The target is peptide-methionine (R)-S-oxide reductase from Arthropoda, represented by this sequence: MATSFVVDRENLKQRLTNLQYNVTQNGYTEEPFTGEYNNCNDGGIYSCIVCEQQLFTSETKYESGCGWPAFFDSLDMNKLCFKPDYKKAPRIRTEITCAKCDAHLGHLFENGPKPTGKRYCINSASLKFERFPQQHS

The starting binder is a nanobody, numbered sequentially along its chain: QVKLQESGGGLVQPGESLTLSCAVSVRISEYYSTGWYRQAPGKQREMVASINRDGSINYLDSVKGRFTVSRDNTKNTVKLQMNSLKPEDTAIYYCNAVEWDEDDAEVYWGQGTQVTVSS

A model of the two together, with the target as the first chain:
């Protein structure tokens, strides 16, 4: 844990857009329906924009209508941290951060589809997408 | 709770137009966004057009220039004008409303209306 990814904030400010930096480092939420991957239906892998840890696959992405990318499952729950979020007290939400670099990703809700019943509601600004290779026949 | 009812679907020939209408049971205000989604057989539901809280509009790339979404807050209706229809536009079309509370959302869906464009 202590020997994991070390965040260099000056490097991040140079590498990331202002939105990506504020979402991942300051817990901002991007405006709904504006995110690069909100309407992405391509097959591929979504990774943390900060540390490139793979977090979600397109196969668990679904159209929730909420205006942010939504996944009903993660690739590996050990790659995510779940923290209580008191910002909307007395309502307590579950924040999702990247387990490797602690970048803010979004929130977990319990109103998702089967099989998990969960909605991982994730900012596009926290993600980097890599398409699966296309096969030609 | 918010209820939505779509109308205006039907069977048309390629190149023809349809106007879908969605009646929303509450006043559409700055706390709501609205939109149209579609689901073709064997495919996942996809966003077609949306109107955000601030009035900004987004379209699926394949419908840009052909479809126009609008809302009338005094009549609590959302409309989708679909021009130059193609067989690949065949789907069940759903309207939705999203009630915003800062960075949180509740989503309400209609029952859907079928649009079929003959091949």
């Amino acid at each position: 844990m202590a020997t994991s990814f070390v965040v260099d904030r000056e490097n991040l400010k140079q590498r990331l857009t202002n939105l990506q930096y504020n979402v991942t480092q300051n817990g901002y939420t991007e405006e709904p329906f504006t995110g690069e991957y909100n309407n992405c239906n391509d097959g591929g892998i979504y990774s943390c924009i900060v540390c490139e840890q793979q977090l979600f696959t397109s196969e668990t992405k679904y159209e929730s209508g909420c205006g942010w990318p939504a996944f009903f499952d993660s690739l590996d729950m050990n790659k995510l941290c779940f923290k209580p979020d008191y910002k909307k007290a007395p309502r307590i939400r579950t924040e999702i951060t990247c387990a490797k670099c602690d970048a803010h990703l979004g929130h977990l809700f319990e109103n998702g589809p089967k099989p998990t019943g969960k909605r991982y509601c994730i900012n596009s600004a926290s993600l980097k997408f890599e398409r699966f290779p296309q096969q030609h026949s | 709770q918010v209820k939505l009812q779509e109308s205006g679907g039907g069977l048309v020939q390629p190149g023809e137009s349809l106007t879908l209408s969605c009646a929303v049971s509450v006043r559409i205000s700055e706390y709501y966004s609205t939109g149209w989604y579609r689901q073709a057989p064997g495919k996942q539901r996809e966003m077609v057009a949306s109107i955000n809280r601030d009035g900004s509009i987004n379209y699926l790339d394949s419908v840009k220039g052909r479809f126009t979404v609008s809302r009338d807050n005094t009549k609590n209706t959302v409309k989708l004008q679909m021009n130059s229809l193609k067989p690949e536009d065949t789907a069940i079309y759903y309207c939705n409303a999203v009630e915003w509370d800062e960075d949180d959302a509740e989503v309400y869906w209609g029952q859907g209306t079928q649009v079929t464009v003959s091949s």

All structures and effects on binding described here are computed predictions, not laboratory measurements.

The first variant changes the binder from N to D at position 58, in CDR2, and from V to F at position 107, in CDR3. N58 grazes the target's F33, while V107 rests against its G65 and C66. Per the model, the pair probably impairs recognition of the target. No reliable binding geometry emerges, so the effects of the added charge and the added bulk cannot be separated. The starting design remains the running best.

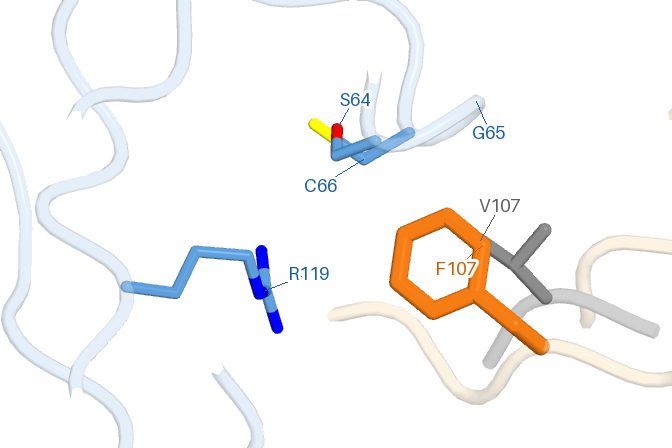
V to F at binder position 107, with the old side chain in gray, the new one in orange, and target residues S64, G65, C66 and R119 in blue. Here and below, any dashes link polar atoms that lie close in one sampled model; the discussion ignores those that don't recur across predictions.

The next variant changes only V to W at position 107, again replacing the valine that lies on target G65 and C66. In terms of predicted binding, this is a step backward from the running best. The tryptophan cannot be placed with confidence, but its large ring may not fit so close to the target's backbone.

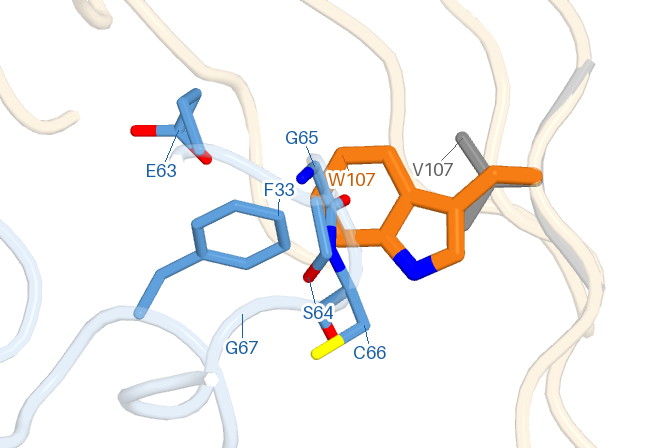
V to W at position 107, overlaid on the earlier pose, with target F33 and E63 through G67.

Changing R to N at position 53, in CDR2, replaces an arginine that forms a salt bridge with target E31. The change is a predicted loss for binding. The resulting complex is uncertain, though a shorter, neutral amide would presumably give up the attraction to that glutamate.

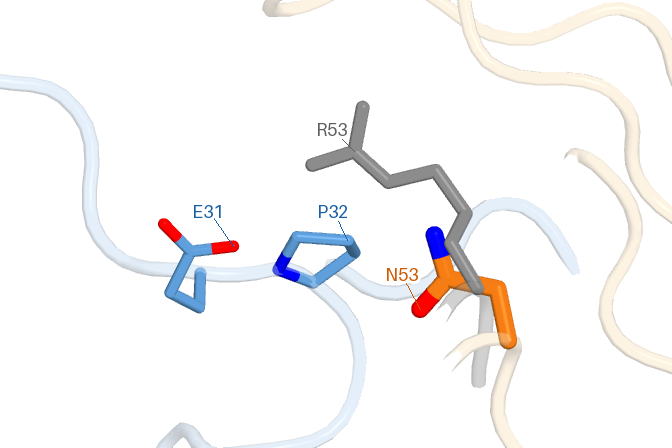
R to N at position 53, beside target E31 and P32.

In CDR3, V to T at position 98 alters a residue in light contact with target F33, G65 and C66. Its computed effect on this binder is to lower affinity. No dependable structure results. Threonine is close to valine in shape, so the cost may lie in bringing a hydroxyl into largely nonpolar surroundings.

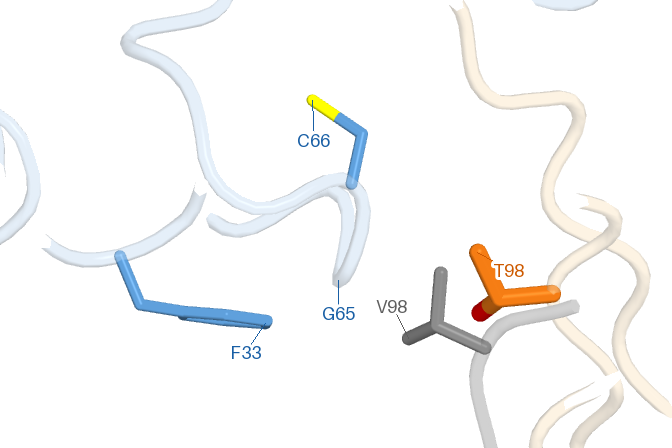
V to T at position 98, near target F33, G65 and C66.

Another variant changes V to P at position 107, opposite target G65 and C66. With proline swapped in, the nanobody is expected to bind much like the running best, and the change is not kept. Proline still packs against C66, which suggests that a compact, nonpolar residue is sufficient here.

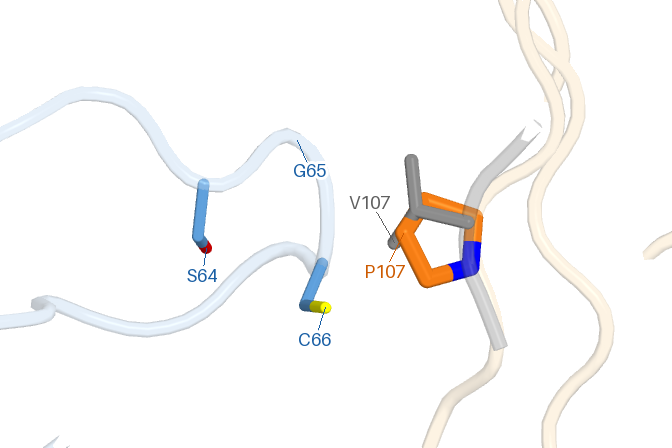
V to P at position 107, with target S64, G65 and C66.

Two CDR3 changes come together next, D to K at position 101 and D to T at position 104. D101 makes a backbone hydrogen bond to target K88, and D104 a salt bridge to target R91. The model indicates impaired binding, and leaves the new contacts unresolved. Both changes make the loop less negative beside a basic patch of the target, a plausible cause that cannot be assigned to either alone.

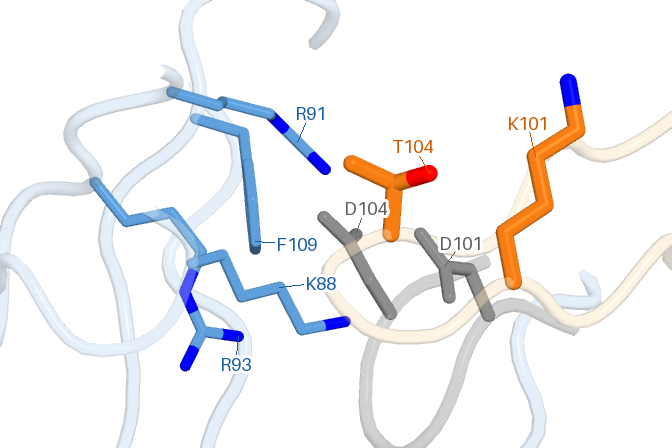
D to K at position 101 and D to T at position 104, overlaid on the earlier pose, with target K88, R91, R93 and F109.

The following variant pairs S to W at position 33, in CDR1, with D to G at position 104. The serine brushes target F33, and the aspartate pairs with target R91. According to the model, these changes probably impair recognition. With no trustworthy placement of the binder, crowding by tryptophan, the missing charge and the flexibility of glycine all remain possible causes.

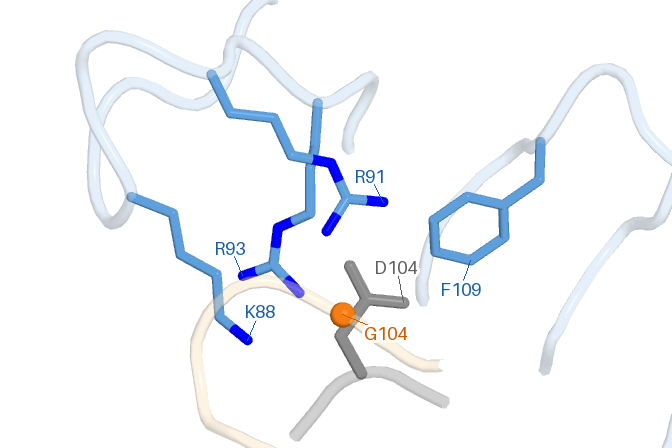
D to G at position 104, overlaid on the earlier pose, with target K88, R91, R93 and F109.

S to M at position 33 is then combined with D to N at position 103, in CDR3. Whereas S33 only skims target F33, D103 lies against target T29 and forms salt bridges with K87, K88 and R93. In modelled binding, the variant falls behind the running best. Its geometry is uncertain. Neutralizing so well connected a carboxylate is a likely cost, although the methionine may also contribute.

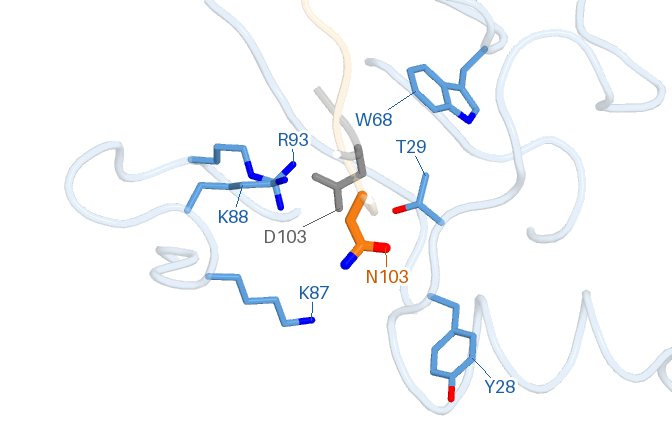
D to N at position 103, among target Y28, T29, W68, K87, K88 and R93.

Changing D to E at position 104 lengthens the side chain that pairs with target R91 while preserving its charge. This is a predicted gain for binding, and the variant becomes the running best. E104 forms salt bridges with target R91 and R93 and packs against F109. Nearby, binder E102 gains a salt bridge to target K87, and binder A105 settles on target C66. The extra methylene appears to carry the charge further into the basic patch and help seat the loop.

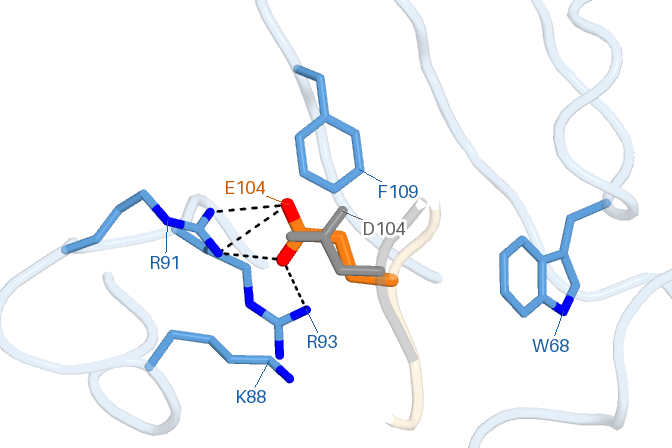
D to E at position 104, with target W68, K88, R91, R93 and F109.

With E104 carried forward, the next variant changes S to D at position 33 and V to Y at position 107. S33 now packs against target F33, and V107 still meets G65 and C66. The computed effect is a large drop in affinity. No clear binding mode is found. A charge beside the phenyl ring and an oversized residue at 107 are both plausible liabilities, and neither change is kept.

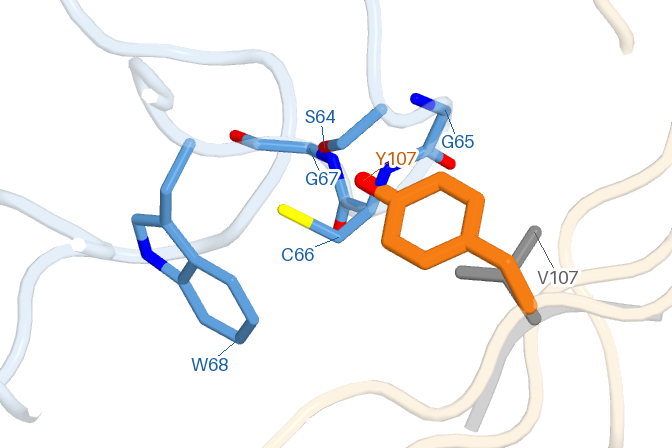
V to Y at position 107, overlaid on the earlier pose, with target S64 through W68.

S to A at position 33 and N to F at position 52, in CDR2, replace residues that both rest on target F33. With these swapped in, the nanobody ends up a far stronger predicted binder and becomes the running best. F52 packs against F33, while A33 only grazes it. Binder Y32 also gains a hydrogen bond to target E31 and packing against P32 and F33. A more aromatic, less polar surface probably suits the target's phenylalanine, though neither change can be credited alone.

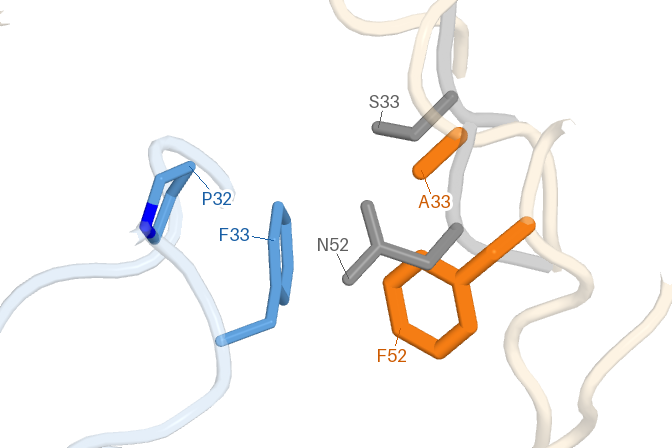
N to F at position 52 and S to A at position 33, with target P32 and F33.

On this background, V to I at position 107 adds one carbon to the side chain lying on target G65 and C66. The model reports greatly impaired binding. Isoleucine keeps the same partners, and binder A33 gains packing against target F33, so the contacts do not explain the loss. A tight size limit would, however, fit all the variants at this position.

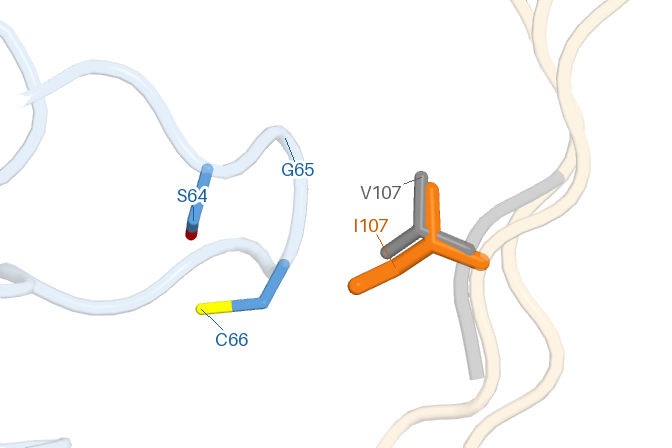
V to I at position 107, with target S64, G65 and C66.

At the base of CDR3, N to Y at position 96 replaces a residue in marginal contact with target G65. Per the model, this probably impairs recognition severely. The tyrosine makes only glancing contact with target F33 and G65, and the binder's framework residue Y37 loses its packing against G65. The ring may disturb an existing contact while offering little in return.

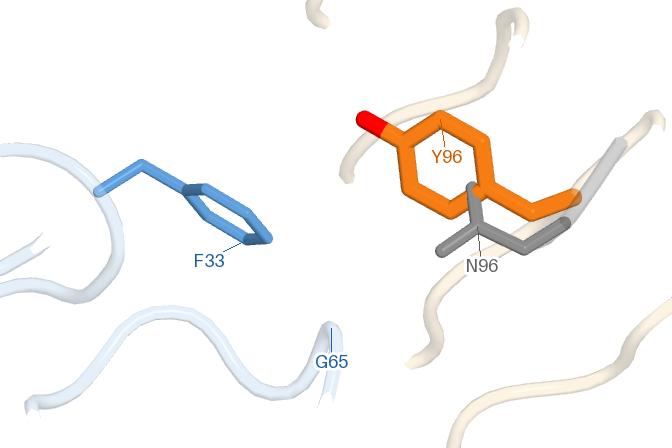
N to Y at position 96, near target F33 and G65.

Changing N to F at position 58 alters a residue at the fringe of target F33. In terms of predicted binding, it is neither a gain nor a loss, and the running best stands. F58 just reaches target N39, while binder A33 and M47 gain packing against F33. The position seems too peripheral for an aromatic ring to add much.

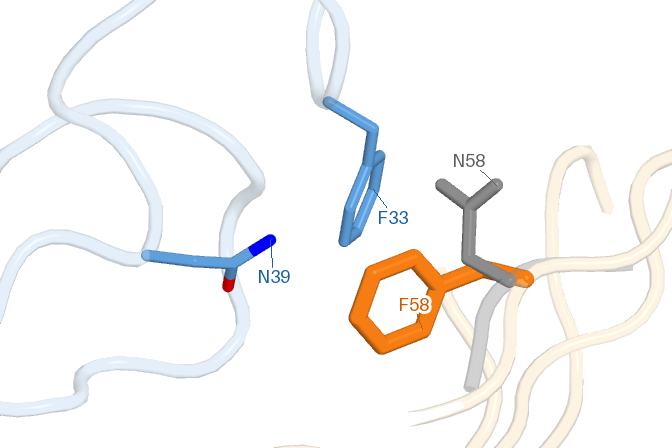
N to F at position 58, with target F33 and N39.

In CDR3, W to L at position 100 replaces a large ring that lies against target E31, P32 and W68. The change is a computed gain for binding and is kept. Leucine packs only against P32. Binder Y32 loses its hydrogen bond to target E31, and binder A105 its contact with W68, but binder E102 gains a salt bridge to target K88. The smaller residue may let the acidic loop settle more favorably against the basic patch, although the contacts alone do not establish this.

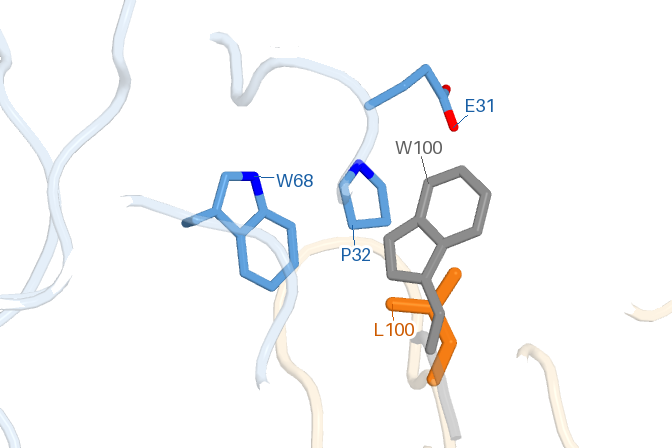
W to L at position 100, with target E31, P32 and W68.

This variant is the best overall, combining S to A at position 33, N to F at position 52, W to L at position 100 and D to E at position 104. Its interface is confidently modelled, and it is predicted to bind far better than the starting design. Its sequence is: QVKLQESGGGLVQPGESLTLSCAVSVRISEYYATGWYRQAPGKQREMVASIFRDGSINYLDSVKGRFTVSRDNTKNTVKLQMNSLKPEDTAIYYCNAVELDEDEAEVYWGQGTQVTVSS

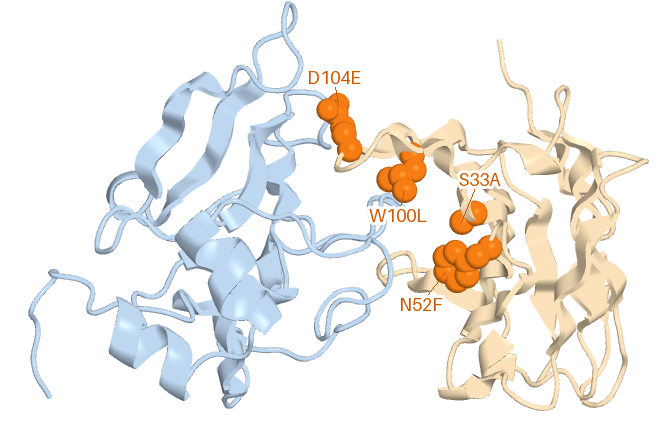
The whole final complex, with the target in pale blue, the binder in pale orange and the side chains that differ from the start as orange spheres.

Against this target, the predictions favor an acidic CDR3. Binder D101, E102, D103 and E104 engage the basic patch formed by target K87, K88, R91 and R93, with glutamate preferred to aspartate at 104. Around target P32 and F33, they favor aromatic and aliphatic side chains, supplied by binder Y32, F52, V98 and L100. Leucine is preferred to tryptophan at 100, and F52 is supported in combination with a small alanine at 33. The target loop from K61 to C66 is met by binder A105 and V107, together with framework Y37 and W109 and a hydrogen bond from Q44 to the K61 backbone. Here position 107 appears to need a compact residue, either valine or proline.

The predictions disfavor larger residues at binder position 107, even isoleucine, as well as tyrosine at 96, threonine at 98 and asparagine in place of R53. Removing negative charge from CDR3 also appears costly, although that inference rests on variants with paired changes.